Mutational series of a nanobody against a CUB domain of human CSMD3

The target is a CUB domain of human CUB and sushi domain-containing protein 3 (CSMD3). The site is a patch of β-strands bearing aromatic and aliphatic side chains, bordered by loops with several charged residues.

Target sequence: CGGTMRGSSGIISSPSFPNEYHNNADCTWTIVAEPGDTISLIFTDFQMEEKYDYLEIEGSEPPTIWLSGMNIPPPIISNKNWLRLHFVTDSNHRYRGFSAPYQGS

Starting nanobody (VHH) sequence: QVQLVESGGGVVQPGRSLRLSCAASGFTIDDNPMGWYRQAPGKQRELVARIYPLGRRINYADSVKGRFTISRDNSKNTMYLQMNSLKPEDTAVYYCAAALDSGGLYALSHWGQGTQVTVSS

Predicted starting complex, target first:
Amino acid sequence: CGGTMRGSSGIISSPSFPNEYHNNADCTWTIVAEPGDTISLIFTDFQMEEKYDYLEIEGSEPPTIWLSGMNIPPPIISNKNWLRLHFVTDSNHRYRGFSAPYQGS
Amino acid sequence: QVQLVESGGGVVQPGRSLRLSCAASGFTIDDNPMGWYRQAPGKQRELVARIYPLGRRINYADSVKGRFTISRDNSKNTMYLQMNSLKPEDTAVYYCAAALDSGGLYALSHWGQGTQVTVSS
Repeated sequence: CGGTMRGSSGIISSPSFPNEYHNNADCTWTIVAEPGDTISLIFTDFQMEEKYDYLEIEGSEPPTIWLSGMNIPPPIISNKNWLRLHFVTDSNHRYRGFSAPYQGS
Repeated sequence: QVQLVESGGGVVQPGRSLRLSCAASGFTIDDNPMGWYRQAPGKQRELVARIYPLGRRINYADSVKGRFTISRDNSKNTMYLQMNSLKPEDTAVYYCAAALDSGGLYALSHWGQGTQVTVSS
């Protein structure tokens, strides 16, 4: 899971989405836009074990955010031409995970 | 109000140790992701170590693995960084930071003022 995403738009989803993610997931995605562009990331689904499973996001303001829990997070807008997503889960409970379309502009 | 105060920095010789402290007030340290970051002159601030709630997960930068240890003392609401086998390239201002919850979003919104660590012969 993971990889570098270089298109102007796409979708990042947790492993097995829309099925439950696996225990001990450790996935990294890097979205790279054209220099001078920023990236918007909007969640259409989000379910993970609060405080135990996190989606970490770098490249926005604040420079690092963590997302967890059962609520759809607000949109994430980069202040760089890249965003990095790091999805880490532990071994206890599994949920549907997330799906997040992104677009460069 | 939320405050983070770092202490324990100083000037040491290569191979020696220092222990940094981050005293927190206004929130419970065990409920939030927290970490140590450092910034050397002319460089971008970088992650050194991060600790997650309940101690379930700890991350280290590759450059410090095996030498640095992050920990918390919940009774003192204080986070620590034990830095062993210090090298000149560890010279930097070290910051503690906390990600506080807002509806399932944890953002590094609170930073200490920093403590200088200098490793030189």

Residues are numbered sequentially along each chain, not by an antibody scheme. In the starting design, all three binder CDR loops meet target Tyr54 and Trp66, and CDR3 forms backbone hydrogen bonds with target Thr64, Trp66 and Ser68. Every structure and every effect on binding described here is calculated, and none is measured. Each round mutates the working design, the best variant so far, and is compared with it.

Round 1. Arg50→Gly + Tyr52→His in CDR2 lowers predicted affinity. In the working design, binder Arg50 forms a salt bridge with target Glu56 and rests on Trp66, while binder Tyr52 lies against target Tyr54 and Trp66 and hydrogen-bonds to the latter. The variant cannot be placed reliably on the target. Loss of these interactions is a plausible cause, but the two mutations cannot be separated.

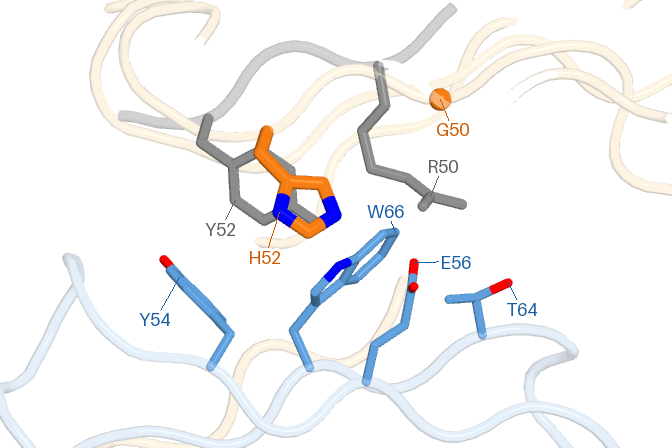
Arg50→Gly and Tyr52→His near target Tyr54, Glu56, Thr64 and Trp66, with old side chains in gray, new ones in orange and target residues in blue. Dashes in these pictures mark polar contacts in a single prediction; the text goes by what most predictions agree on, which may be fewer bonds.

Round 2. Pro33→Arg + Gly103→Tyr is disfavored by the calculation. Binder Pro33 in CDR1 sits against target Tyr54 and Trp66, whereas Gly103 in CDR3 has no stable contact. A long, charged side chain may suit this aromatic patch poorly, although the variant yields no dependable model and either mutation could be responsible.

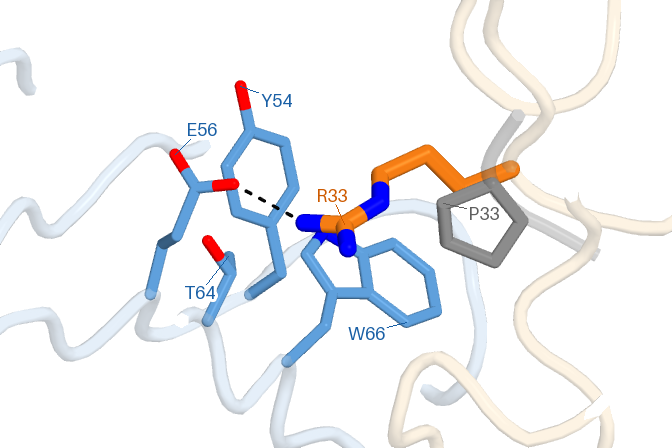
Pro33→Arg with target Tyr54, Glu56, Thr64 and Trp66.

Round 3. Arg56→Phe + Tyr106→Trp leaves predicted affinity about the same, and the working design is retained. In CDR3, the larger ring of Trp106 keeps the contacts with target Tyr54 and Trp66 and adds Glu50, Lys51 and Ser68. In CDR2, Phe56 still touches target Tyr52 and Asp90 but cannot form arginine's salt bridge to Asp90. The gain and the loss may cancel.

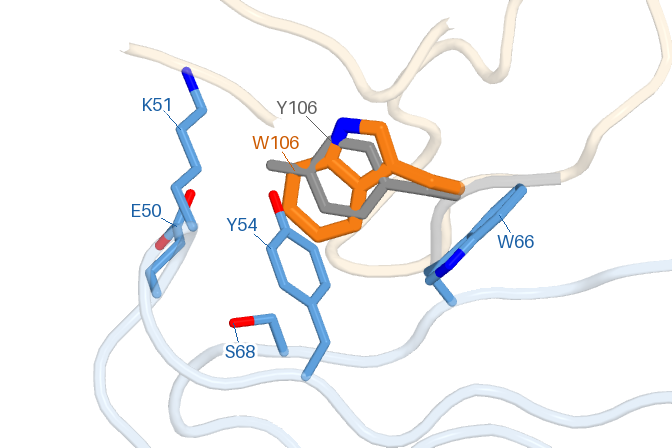
Tyr106→Trp with target Glu50, Lys51, Tyr54, Trp66 and Ser68.

Round 4. Gly104→Lys + Tyr106→Leu in CDR3 is neutral in the calculation and is not kept. Binder position 104 loses its backbone hydrogen bond to target Ser68. Leu106 gives up target Tyr54 but retains its packing and backbone bond with Trp66. Binder Asp101 is also no longer near the like charge of target Glu50, which may offset these losses.

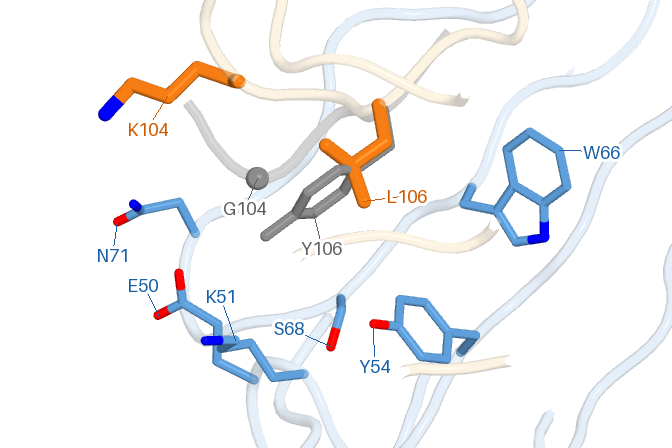
Gly104→Lys and Tyr106→Leu with target Glu50, Tyr54, Trp66 and Ser68.

Round 5. Asp31→Gln in CDR1 has no appreciable predicted effect and is not adopted. A hydrogen bond replaces the salt bridge to target Lys51, suggesting that a neutral polar group serves about as well as a charge here.

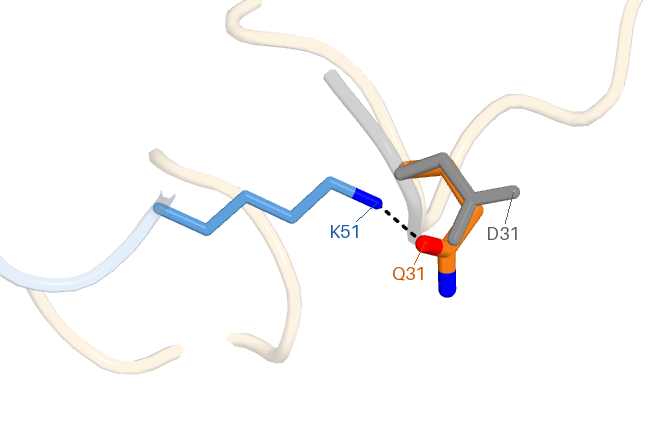
Asp31→Gln beside target Lys51.

Round 6. For Arg57→Phe + Leu108→Arg, the predicted effect is negative. Binder Arg57 in CDR2 hydrogen-bonds to the backbone of target Tyr52 and touches Val88. Leu108 in CDR3 covers target Thr64 and Trp66. The mutations remove a hydrogen-bond donor and put a charge at a largely nonpolar contact. Either could be costly, but the new contacts are too uncertain to interpret.

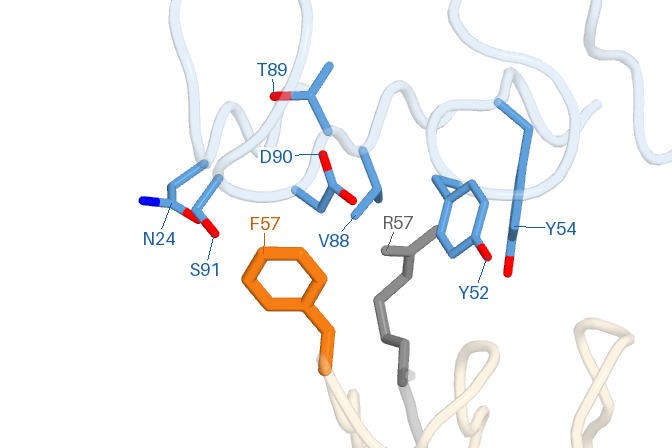
Arg57→Phe with target Tyr52, Tyr54, Val88 and Asp90.

Round 7. Arg56→Leu + Arg57→Phe decreases predicted affinity, and no reliable arrangement of the complex emerges. Neither hydrocarbon side chain can reproduce the polar interactions of these CDR2 arginines, namely the salt bridge to target Asp90 and the hydrogen bond to the backbone of target Tyr52. This may account for the decrease.

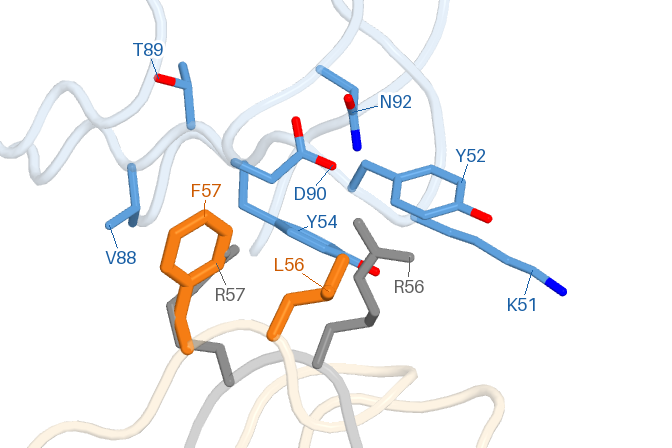
Arg56→Leu and Arg57→Phe with target Tyr52, Val88 and Asp90.

Round 8. With Ala99→Tyr in CDR3, predicted affinity is essentially unchanged, so the starting sequence remains the working design. Alanine contacts target Trp66, whereas tyrosine only grazes Thr64. Binder Tyr52 gains a hydrogen bond to target Glu56 and binder Pro53 reaches Trp66, while binder Pro33, Arg50 and Gly104 lose contacts with target Tyr54, Trp66 and Ser68, respectively. The interface appears to absorb the larger ring without net benefit.

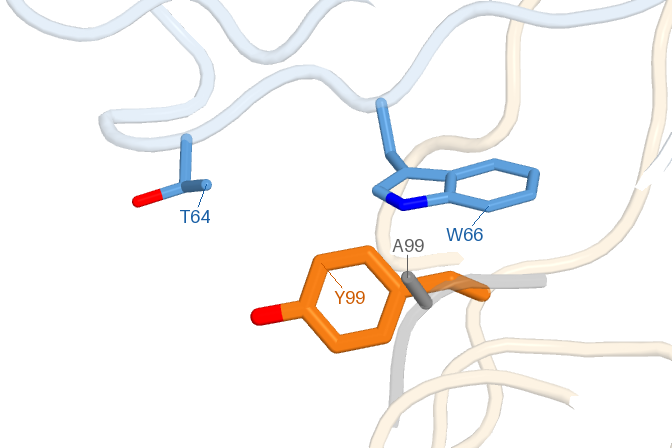
Ala99→Tyr beside target Thr64 and Trp66.

Round 9. Leu105→Tyr in CDR3 gives a large increase in predicted affinity and enters the working design. Tyrosine preserves leucine's packing against target Ile65 and Leu67 and extends to Pro74. Nearby, the backbone of binder Gly103 gains a hydrogen bond to target Asn71, and binder Tyr106 gains one to target Glu50. The broad ring probably covers this hydrophobic patch more fully and may help seat the loop.

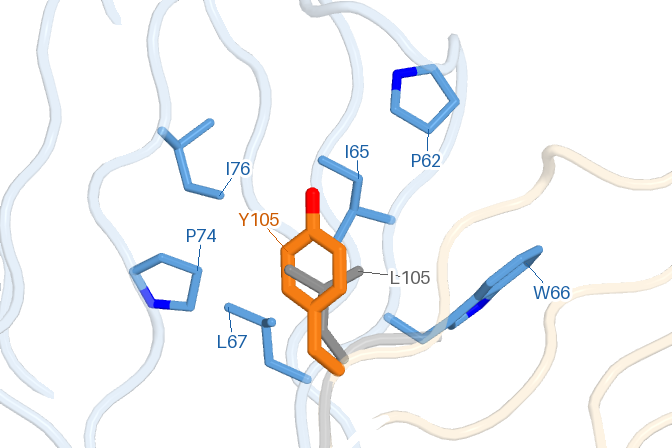
Leu105→Tyr with target Ile65, Leu67 and Pro74.

Round 10. Pro33→Phe + Gly104→Ile is favored by the calculation, and both mutations are carried forward. Binder Pro33 by this stage touches only target Trp66, while phenylalanine spans Tyr54 and Trp66. Ile104 exchanges glycine's backbone bond to target Ser68 for packing against Pro74. Binder Arg56 gains a hydrogen bond to target Tyr52, although binder Asp31 leaves target Lys51 and binder Tyr52 loses its hydrogen bond to Trp66. Added nonpolar contact from either mutation may outweigh the polar losses.

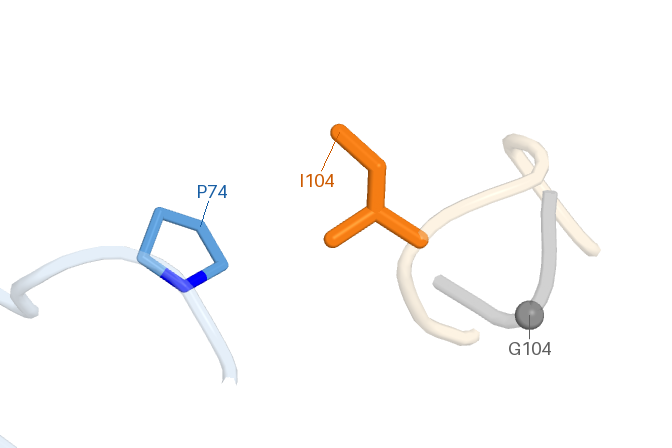
Gly104→Ile beside target Pro74, with the previous binder superposed on the new pose.

Round 11. Phe33→Ile has a negative predicted effect. Isoleucine maintains contact with target Trp66 but not Tyr54. Because this mutation is made alone, it suggests that hydrophobicity is not sufficient and that the reach of the flat phenyl ring matters.

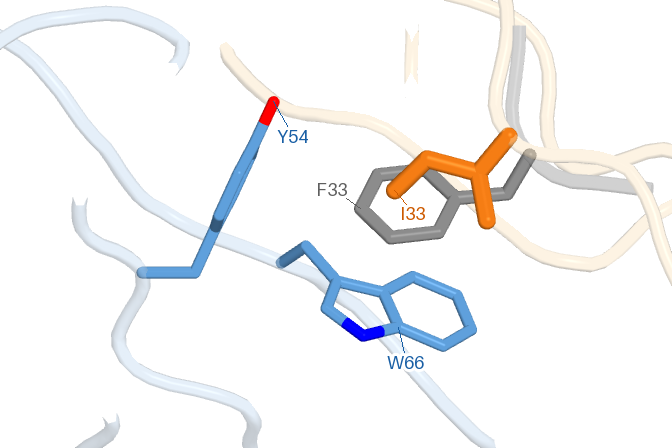
Phe33→Ile beside target Tyr54 and Trp66.

Round 12. Phe33→Tyr + Pro53→Ala is strongly disfavored by the calculation. Binder Tyr33 keeps target Trp66 but loses Tyr54, and position 53 in CDR2 moves from light contact with Tyr54 to target Lys51. Farther away, binder Leu108 loses its packing and backbone bond with target Thr64, while other binder residues gain contacts with the target loop from Glu50 to Tyr52. The added hydroxyl, the loss of proline's rigidity or both may shift the binder toward that loop.

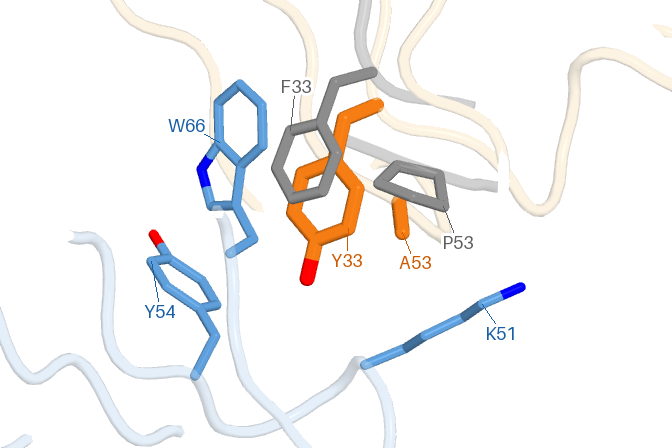
Phe33→Tyr and Pro53→Ala with target Lys51, Tyr54 and Trp66.

Round 13. With Arg56→Leu + Arg57→Tyr, predicted affinity decreases. Binder Leu56 still lies against target Tyr52 but lacks arginine's hydrogen bond to it. Tyr57 retains the contact with target Val88 and adds hydrogen bonds to the target backbone at Tyr52 and Asp90. The contacts alone do not explain the decrease, although removing two positive charges near Asp90 may contribute.

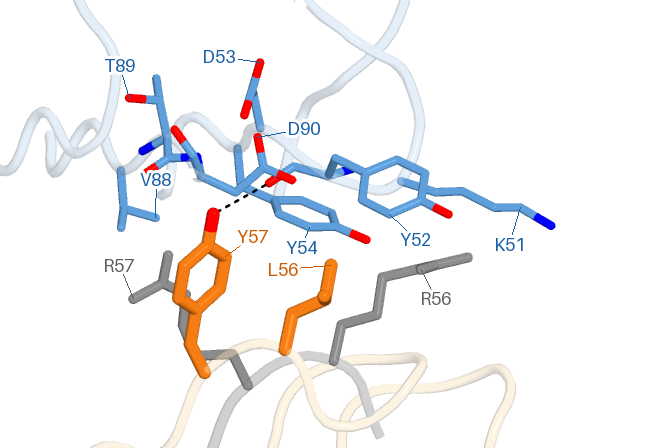
Arg56→Leu and Arg57→Tyr with target Tyr52, Val88 and Asp90.

Round 14. Arg57→Tyr + Tyr105→Leu is disfavored by the calculation. Binder Tyr57 keeps target Val88 and adds contact with Tyr54 and a hydrogen bond to the backbone of target Tyr52. At binder position 105, both side chains touch target Ile65 and Leu67 in this comparison. No lost contact accounts for the result, but round 9 makes the return to leucine a likely contributor.

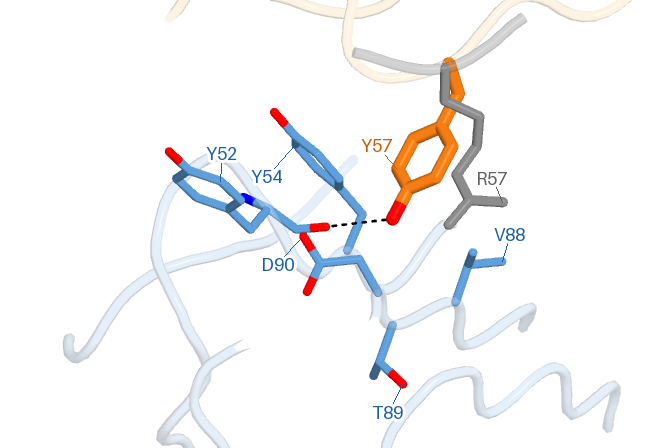
Arg57→Tyr with target Tyr52, Tyr54, Val88 and Asp90.

Round 15. For Ile104→Gly + Tyr106→Trp, the predicted effect is positive, and the variant becomes the working design. Gly104 gives up target Pro74 and recovers the backbone bond to Ser68. Trp106 retains tyrosine's interactions with target Tyr54 and Trp66 and also covers Lys51 and Ser68. Binder Pro53 settles against target Tyr54, and binder Asp101 forms a salt bridge with Lys51 while approaching the like charge of Glu50. The larger indole plausibly helps, but neither this round nor round 3 isolates it.

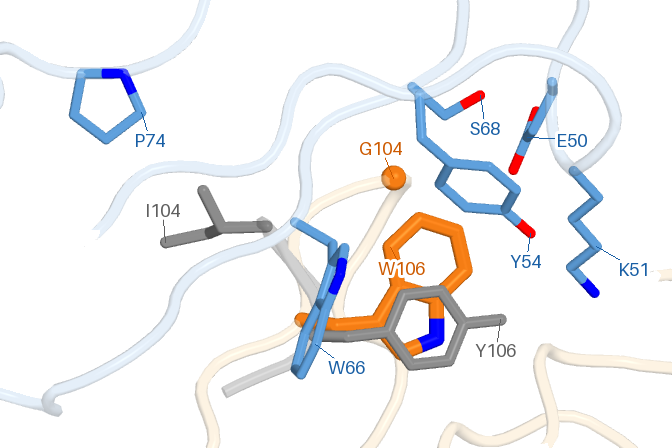
Ile104→Gly and Tyr106→Trp with target Lys51, Tyr54, Trp66, Ser68 and Pro74.

Round 16. Pro53→Phe causes a large decrease in predicted affinity. Proline rests on target Tyr54, whereas phenylalanine meets Lys51. Binder Phe33 also loses target Tyr54, Arg56 its hydrogen bond to target Tyr52, and Arg57 the salt bridge it now makes with target Asp90. New contacts from binder Tyr52 and Arg57 do not compensate. Together with round 12, this suggests that the compact, rigid proline holds CDR2 in register over Tyr54.

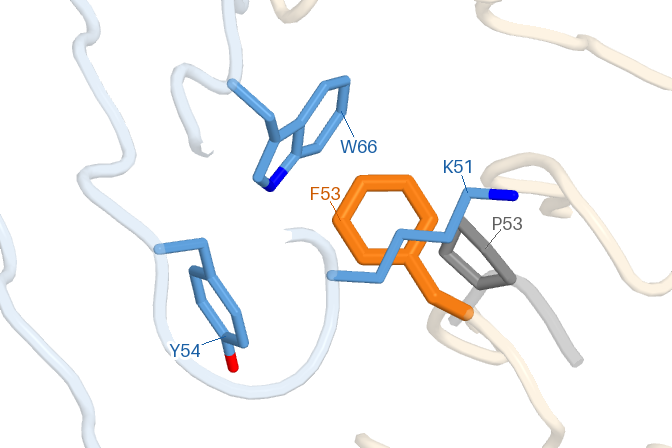
Pro53→Phe with target Lys51, Tyr54 and Trp66.

The best design overall is that of round 15, which differs from the start by Pro33→Phe + Leu105→Tyr + Tyr106→Trp. Its predicted affinity is far higher, and its interface is modelled with confidence.

Final sequence: QVQLVESGGGVVQPGRSLRLSCAASGFTIDDNFMGWYRQAPGKQRELVARIYPLGRRINYADSVKGRFTISRDNSKNTMYLQMNSLKPEDTAVYYCAAALDSGGYWALSHWGQGTQVTVSS

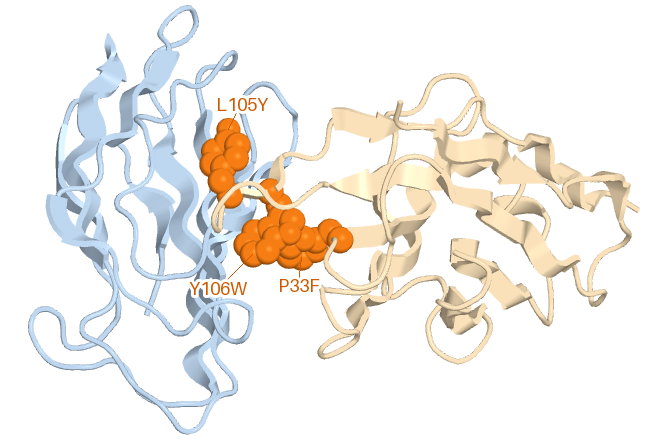
The whole final complex, with the target in pale blue, the binder in pale orange and side chains that differ from the start as orange spheres.

The predictions favor a binder that pairs its CDR3 backbone at positions 104, 106 and 108 with target Ser68, Trp66 and Thor64, and covers the adjoining surface with aromatic rings. The clearest preference is for tyrosine over leucine at binder position 105, against target Ile65, Leu67 and Pro74. Target Tyr54 and Trp66 are best served by phenylalanine at binder position 33, proline at 53 and, with less certainty, tryptophan at 106 accompanied by glycine at 104. Paired mutations also support keeping binder Arg50 beside target Glu56, binder Tyr52 and Leu108 on the central patch, and Arg56 and Arg57 near target Tyr52 and Asp90. Binder positions 31 and 99 tolerate the substitutions tried. The calculation disfavors replacing Pro53, exchanging Phe33 for isoleucine, making both arginines at 56 and 57 uncharged, and combinations that place arginine at 33 or 108.